Q: An aspartate sits between an isoleucine and a leucine in a loop of the target, a ZAD domain-containing protein from Aphis. How do substitutions in an antibody Fv fare against this protein?
Target: MSFRVDFRNLCRICLTEEIDLVDILTLGNSTEKWIQDIKAYYDVQIRFNEVKSTKLCLLCLGRIKTWRKDKVKATNNQVVIDFLDTKVQEQLPYHRFNVNED
Starting Fv: VH: EVQLVESGGGLVQPGGSLRLSCAASGFTFSDYALSWVRQAPGKGLEWVATISYDSGSTYYLDSVKGRFTISRDSSKNTLYLQMNSLRAEDTAVYYCAPRHNGGLIYWGQGTLVTVSS VL: DIQMTQSPSSLSASVGDRVTITCKASQNAVASLAWYQQKPGKAPKTLIYLMDTLATGVPSRFSGSGSGTDFTLTISSLQPEDFATYFCLQSNVPPWTFGQGTKVEIK

Co-folded model of the target and the binder:
């Protein structure tokens, strides 16, 4: 018999006790990705069958969703940065405006 | 299998009272917040009230606050909505839904409340 | 309070069409958005929750996306059984609020 309601009804991250909790272990095909992302973002390891809360509040989940989107944006922008770096390297031995032109 | 069965709807005069019940099974009742959502005939969905898993917190639509009381009895796996001072605009099908994973995933079939003279 | 403005209010489409329905939140505070299908005389059926999580038993032609204030339900290839009204719900900031609905008509 288990009556660990207090532990099971807290957000694993911020300890809020509200109706907004999402149990990470019940998200079907999405569970493993959420476990990985929670570990990556918060350095918190959610495990099956643990006594600790496996729930996060919507605010803490929302921060991960924003981080995922920002990470994709940052990754895509590295393509632009790499292109710009290539353009700078192409210009180092050659300058568009020569000092002797004026 | 999650099952939710609403009952207690009917015809009532303005100013009257009615108590709705929602019998729940197929999940651990005491672990979840529960909500009432209503839909007036031919209209959209409107959230009415929510009660926390331990009855410690209740939340209400402003237009029903003070008239409606949400409650739960975990020994009977039953959610209630006591509706007092009923108005014509309260006429709707009332649905019961537990709050799962930040949303309302499972719904009952609804019970019709008609407020008219 | 967060208002959810759903568009279009109705649309007509043919079987096989790609259908897109949007909900726009009045504030950038929505962390939990769900989509529902409702047929006449029936209770709502959950399609998507947590923005993009497909509910059990829902066909993969349904998908959810969006962030900030703009959220989208997509039906990649409309089927005859998809004729229904669709609603979004934000349910993380009380009062919880639904979009006004989008009626999808075949043809």
């Amino acid at each position: 018999m288990s009556f660990r309601v207090d532990f099971r009804n807290l957000c694993r991250i911020c300890l809020t006790e509200e109706i907004d909790l999402v149990d990470i272990l019940t998200l079907g095909n999405s569970t493993e990705k959420w476990i990985q992302d929670i570990k990556a973002y918060y350095d918190v390891q959610i495990r099956f069958n643990e006594v600790k809360s496996t729930k996060l509040c919507l605010l803490c989940l929302g921060r991960i969703k924003t981080w995922r989107k920002d990470k994709v944006k940052a990754t895509n922008n590295q393509v632009v940065i790499d292109f710009l770096d290539t353009k700078v390297q192409e210009q180092l031995p050659y300058h568009r405006f020569n000092v002797n032109e004026d | 299998e999650v099952q939710l069965v609403e009952s207690g709807g009917g015809l009532v005069q303005p100013g009257g009272s009615l108590r709705l019940s929602c019998a729940a099974s197929g999940f651990t009742f005491s672990d979840y917040a529960l909500s009432w959502v209503r839909q007036a005939p031919g209209k959209g969905l409107e959230w009415v009230a929510t009660i926390s898993y331990d009855s410690g917190s209740t939340y209400y639509l402003d237009s029903v606050k003070g008239r409606f009381t949400i409650s739960r009895d975990s020994s009977k796996n039953t959610l209630y909505l006591q509706m007092n001072s009923l108005r014509a605009e309260d006429t709707a099908v009332y649905y019961c839904a537990p709050r799962h994973n930040g949303g309302l995933i499972y719904w009952g079939q609804g019970t019709l409340v008609t407020v008219s003279s | 309070d967060i208002q959810m403005t759903q568009s279009p209010s109705s649309l007509s489409a043919s079987v096989g069409d790609r259908v897109t329905i949007t909900c726009k939140a009045s504030q950038n505070a929505v962390a939990s958005l769900a989509w529902y299908q409702q047929k006449p005389g029936k209770a709502p059926k959950t399609l998507i929750y947590l923005m993009d999580t497909l509910a059990t038993g829902v066909p993969s032609r349904f998908s959810g996306s969006g962030s900030g204030t703009d959220f989208t339900l997509t039906i990649s290839s409309l089927q005859p059984e998809d004729f229904a009204t669709y609603f979004c719900l934000q349910s993380n900031v009380p009062p919880w609020t639904f979009g006004q609905g989008t009626k999808v008509e075949i043809k």

A: Every structure and verdict here comes from computation, not from an assay. H: and L: mark the antibody's heavy and light chains, each numbered sequentially; unprefixed residues are the target's. Each variant is compared with the baseline, the best design so far. The starting Fv has no reliable placement on the target.

Q: Can H:p.Tyr53Ser be regarded as beneficial for engaging the target?

A: No, it is predicted to be inconsequential. The small CDR-H2 serine finds no stable contact, and the tyrosine has no established one to lose. The baseline stays.

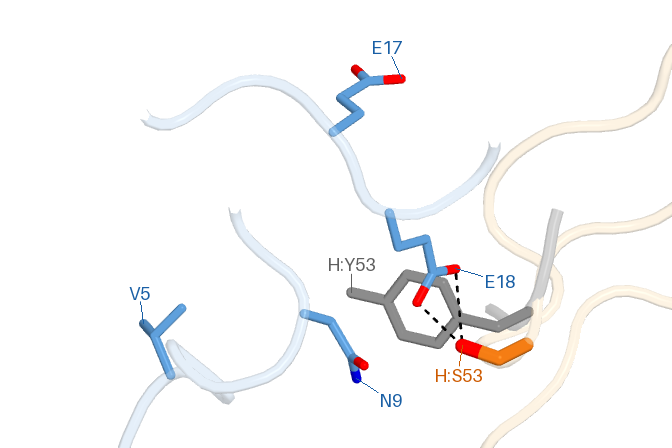
H:p.Tyr53Ser near Asn9 and Glu17, with the old side chain gray, the new one orange and target residues blue. Dashes in these pictures mark polar contacts in a single prediction; some don't hold up in repeat predictions, and the text doesn't count them.

Q: Should L:p.Ser32Asn/L:p.Leu50Asp/L:p.Ser91Thr go into affinity maturation?

A: No; it seems to undermine predicted binding. All three light-chain CDRs change, but neither design docks convincingly, so contacts cannot explain the drop.

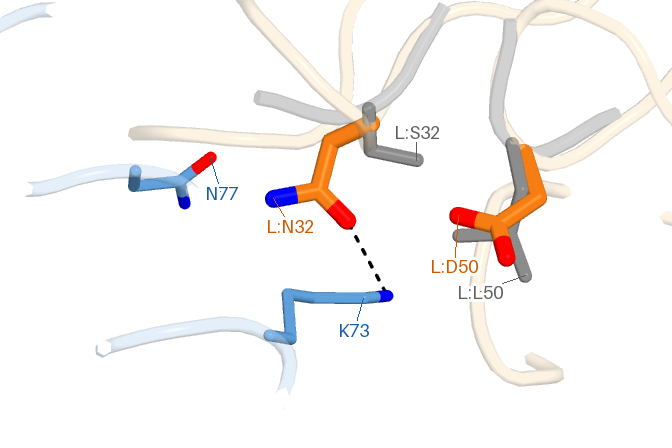
L:p.Leu50Asp and L:p.Ser32Asn near Lys73 and Asn77, with the old binder laid onto the new pose.

Q: Should H:p.Arg99Ile be avoided?

A: Yes, modelled binding drops. A branched hydrocarbon replaces a positive charge in CDR-H3, but without a dependable pose the reason is unclear.

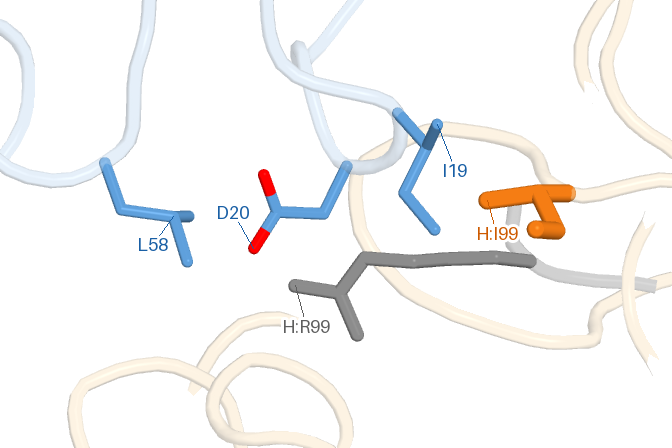
H:p.Arg99Ile with Ile19, Asp20 and Leu58.

Q: Is H:p.Gly56Arg/H:p.His100Gln/L:p.Val30Ile beneficial?

A: Yes, it is predicted to help, and becomes the baseline. The Fv now settles on the target, with H:Gln100 grazing Thr26. H:Arg56 and L:Ile30 hold no consistent contact, so the interface says little about which substitution matters.

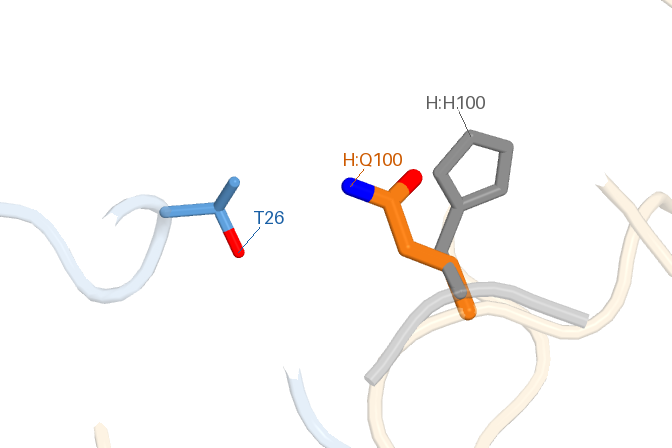
H:p.His100Gln with Thr26.

Q: Does H:p.Arg99Met/H:p.Gly102Phe/L:p.Trp96Tyr belong in the maturation round?

A: Yes; it seems to boost predicted binding and is carried forward. In CDR-H3, H:Gly102 only brushes Asp20, Val22 and Leu58, whereas H:Phe102 packs against all three plus Leu21 and makes a backbone hydrogen bond to Asp20. H:Met99 trades the arginine's salt bridge to Asp20 for packing, and L:Tyr96 touches Ile19 less than the tryptophan does.

Elsewhere, H:Ser52 gains packing on Ile19, H:Tyr53 a hydrogen bond to Asn9, and H:Asn101 a backbone hydrogen bond to Asp20. An aromatic ring covering a hydrophobic patch plausibly outweighs the lost charge pair, though no variant isolates it.

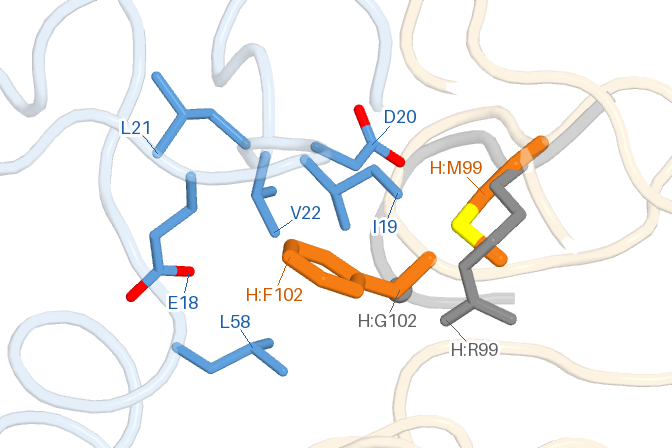
H:p.Gly102Phe and H:p.Arg99Met with Asp20, Leu21, Val22 and Leu58.

Q: Is H:p.Tyr59Val/L:p.Leu50Val/L:p.Met51Leu one to avoid?

A: Yes, computed binding drops sharply, and the pose becomes unreliable. In the baseline, H:Tyr59 rests on Ile19, L:Leu50 packs on Val22 and makes a backbone hydrogen bond to Lys65, and L:Met51 lies against Lys65. The shorter replacements may fail to reach these partners.

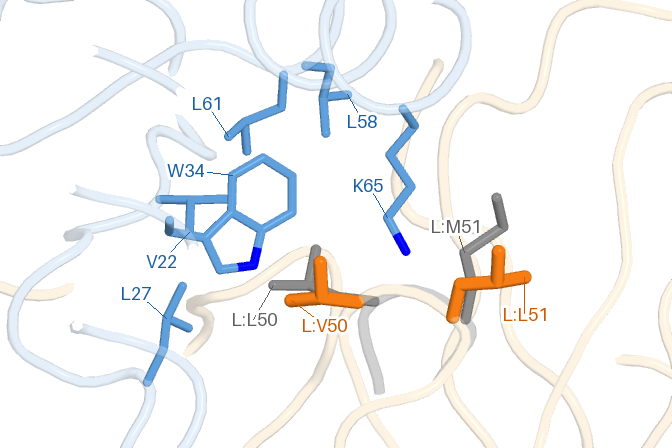
L:p.Leu50Val and L:p.Met51Leu with Val22, Leu27 and Lys65.

Q: Can L:p.Thr53Ile be counted as beneficial?

A: Yes, the prediction improves, giving a new baseline. The CDR-L2 threonine only skims Leu27 and Ser30, while isoleucine packs against both. Exchanging a hydroxyl for an ethyl group keeps the branched shape and adds nonpolar reach, which probably suits the leucine.

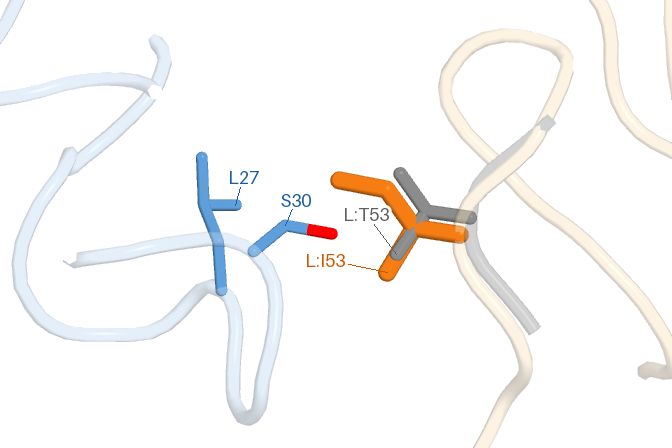
L:p.Thr53Ile with Leu27 and Ser30.

Q: Should H:p.Thr50Glu/H:p.Ser52Ala/H:p.Arg56Thr go into maturation?

A: No; it seems to undermine modelled binding severely, leaving no trustworthy pose. The baseline's H:Thr50 and H:Ser52 pack on Ile19, and H:Arg56 by now forms a salt bridge with Glu17. Removing that bridge while putting a carboxylate beside a hydrophobic residue in an acidic loop could be doubly costly.

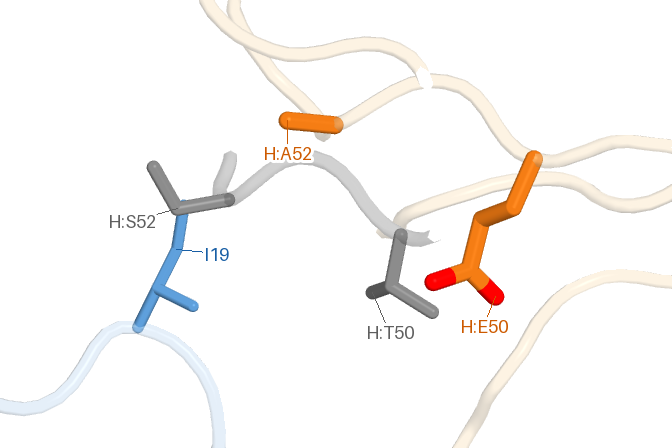
H:p.Ser52Ala and H:p.Thr50Glu with Ile19.

Q: Should H:p.Met99Leu be avoided?

A: On this baseline, yes: predicted binding falls steeply. H:Met99 packs on Asp20, and with leucine the Fv no longer docks reliably. That contact hardly explains so large an effect from a conservative change.

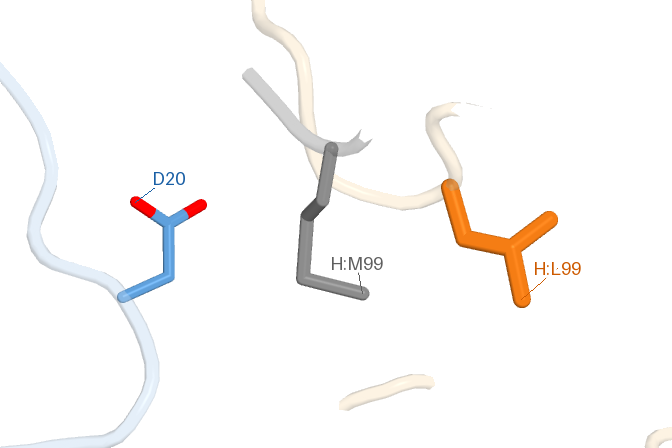
H:p.Met99Leu with Asp20, the variant laid onto the earlier design's pose.

Q: Is L:p.Ala31Ile beneficial for engagement?

A: Yes, it is computed to be, and it joins the baseline. The alanine's backbone hydrogen bond to Lys65 gives way to isoleucine packing on the helical Leu58 and Gly62. Glycine has no side chain, so it likely leaves room for a bulky CDR-L1 residue. The gain comes despite lost packing of H:Ser52 on Ile19, H:Asn101 on Leu27 and L:Met51 on Lys65.

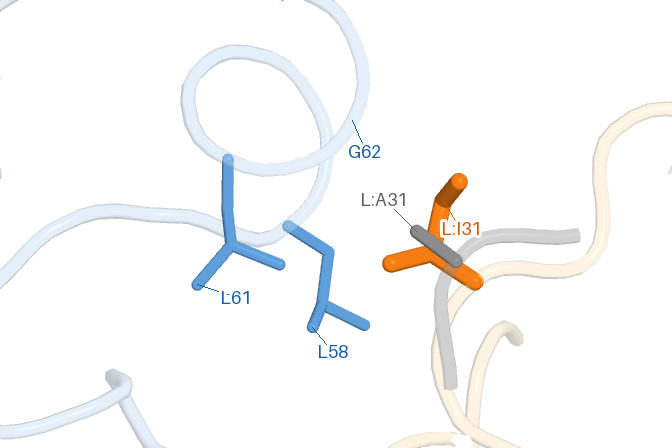
L:p.Ala31Ile with Leu58, Leu61 and Gly62.

Q: Should the maturation round take up H:p.Ala33Gly/H:p.Tyr53Asp/H:p.Arg56His?

A: No; predicted binding seems badly undermined, and the placement turns uncertain. At stake are H:Ala33's light touch on Ile19, H:Tyr53's packing and hydrogen bond with Asn9, and H:Arg56's salt bridge to Glu17. Aspartate is short and histidine mostly uncharged, so neither is a likely stand-in. The tyrosine, dispensable in the undocked start, may matter now that it has a partner.

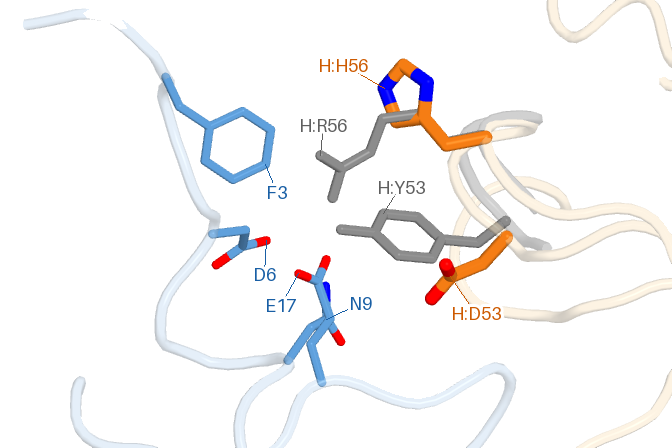
H:p.Tyr53Asp and H:p.Arg56His with Asn9 and Glu17, the variant laid onto the earlier design's pose.

Q: Is H:p.Tyr59Asn/H:p.Met99Phe/H:p.Asn101Glu to be avoided?

A: Yes, modelled binding plunges and no credible pose remains. Besides H:Tyr59 on Ile19 and H:Met99 on Asp20, this replaces H:Asn101, which packs on Val22 and hydrogen-bonds to Thr26, to Asp23's backbone and, through a backbone bond, to Asp20. Glutamate lacks the side-chain amide donor and may be repelled by both aspartates, though the other substitutions could share the blame.

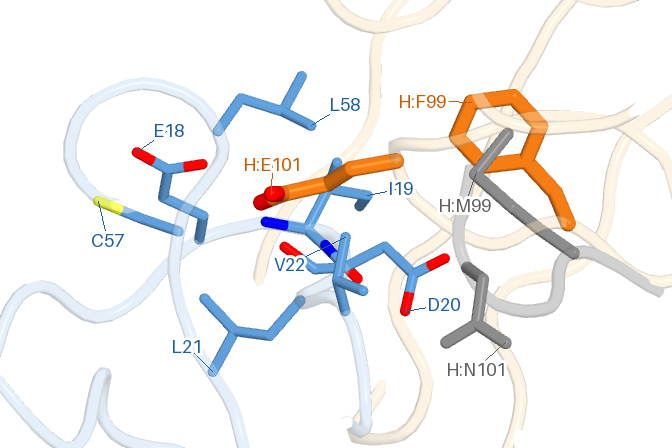
H:p.Asn101Glu and H:p.Met99Phe with Asp20 and Val22, the variant laid onto the earlier design's pose.

Q: Can L:p.Tyr49Ile/L:p.Asn92Val/L:p.Tyr96Asn be regarded as beneficial?

A: No, it is predicted to be detrimental. L:Val92 sits more closely on Leu58 than the asparagine does, but framework position L:49 loses its faint contacts with Thr26 and Leu27, and L:96 no longer reaches Ile19. The tyrosines may contribute more than their light contacts suggest, perhaps by supporting neighbouring loops.

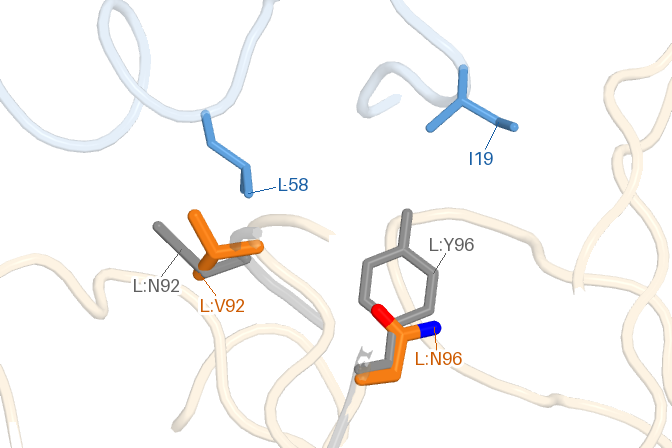
L:p.Asn92Val and L:p.Tyr96Asn with Ile19 and Leu58.

Q: Should H:p.Ala33Phe/H:p.Phe102Lys/L:p.Ser91Leu go into maturation?

A: No; it seems to weaken computed binding. H:Lys102 still packs on Asp20 and Leu58, but loses Leu21, Val22 and the backbone hydrogen bond, and gains no salt bridge. H:Phe33 packs on Asp20, whereas the alanine grazes Ile19. L:Leu91, like the serine, only brushes Leu58.

H:Asn101 regains Leu27 but loses its backbone bond to Asp20, while H:Thr50 leaves Ile19 and H:Met99 leaves Asp20. The loop appears to favor a close fit over an opposite charge.

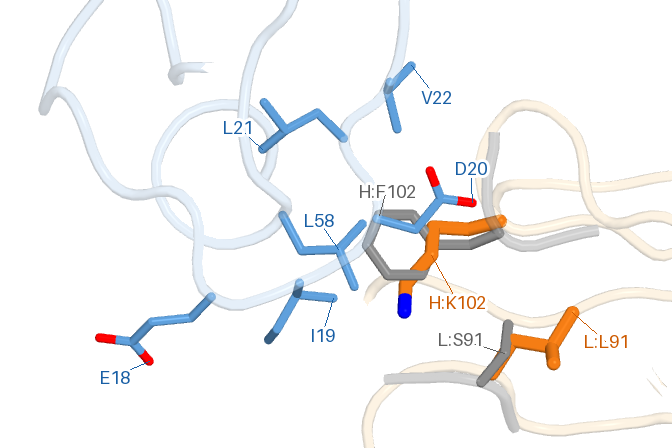
H:p.Phe102Lys and L:p.Ser91Leu with Asp20, Leu21, Val22 and Leu58.

Q: Should H:p.Met99Leu/H:p.Gly103Ala/L:p.Val93Gln be avoided?

A: No, it boosts predicted binding and is kept. H:Leu99 packs on Asp20 as methionine does, and neither H:103 nor L:93 has a lasting contact before or after, so contacts do not explain the gain. The same leucine fares very poorly on its own earlier; its effect seems to depend on context, perhaps the accompanying substitutions or L:Ile31.

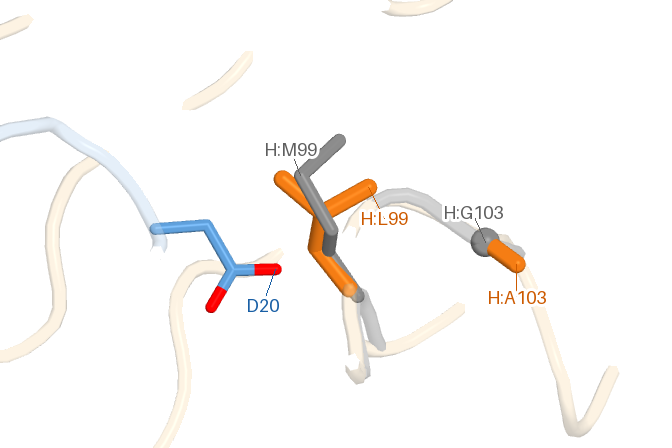
H:p.Met99Leu and H:p.Gly103Ala with Asp20.

Q: Which design comes out best?

A: That last variant. It is predicted to bind far better than the start, with moderate confidence in its interface.
Final Fv: VH: EVQLVESGGGLVQPGGSLRLSCAASGFTFSDYALSWVRQAPGKGLEWVATISYDSRSTYYLDSVKGRFTISRDSSKNTLYLQMNSLRAEDTAVYYCAPLQNFALIYWGQGTLVTVSS VL: DIQMTQSPSSLSASVGDRVTITCKASQNAIISLAWYQQKPGKAPKTLIYLMDILATGVPSRFSGSGSGTDFTLTISSLQPEDFATYFCLQSNQPPYTFGQGTKVEIK

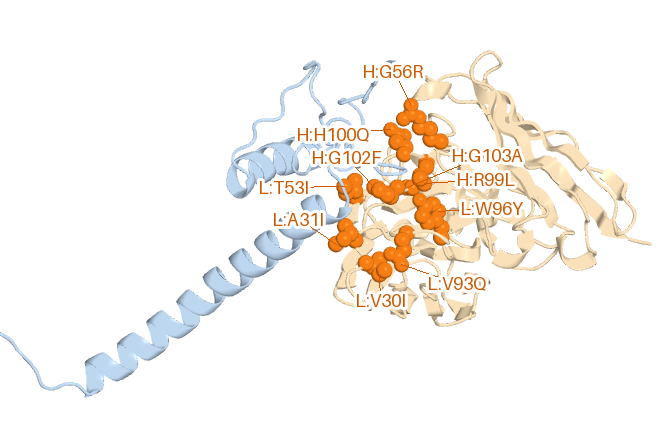
The final complex, with the target pale blue, the binder pale orange and side chains differing from the start as orange spheres.

Q: What does this target want from a binder?

A: The predictions favor a close grip on the loop around Asp20: an aromatic at H:102 spanning Leu21, Val22 and Leu58, a neutral hydrogen-bonding asparagine at H:101, and methionine or, depending on context, leucine at H:99. H:Ala33, H:Thr50 and H:Tyr59 surround Ile19, and H:Tyr53 bonds to Asn9.

In the light chain they favor isoleucine at L:31 against Leu58 and Gly62, and at L:53 against Leu27 and Ser30; these are the two gains traceable to single substitutions. L:Ser32 adds packing on Leu58, L:Tyr49 on Leu27 and L:Leu50 on Val22, while L:Asp52 forms a salt bridge with Lys65.

They disfavor new carboxylates near the acidic loop, lysine at H:102, shrinking the interface tyrosines and replacing H:Arg56. Those warnings come from combined substitutions, so each is an inference.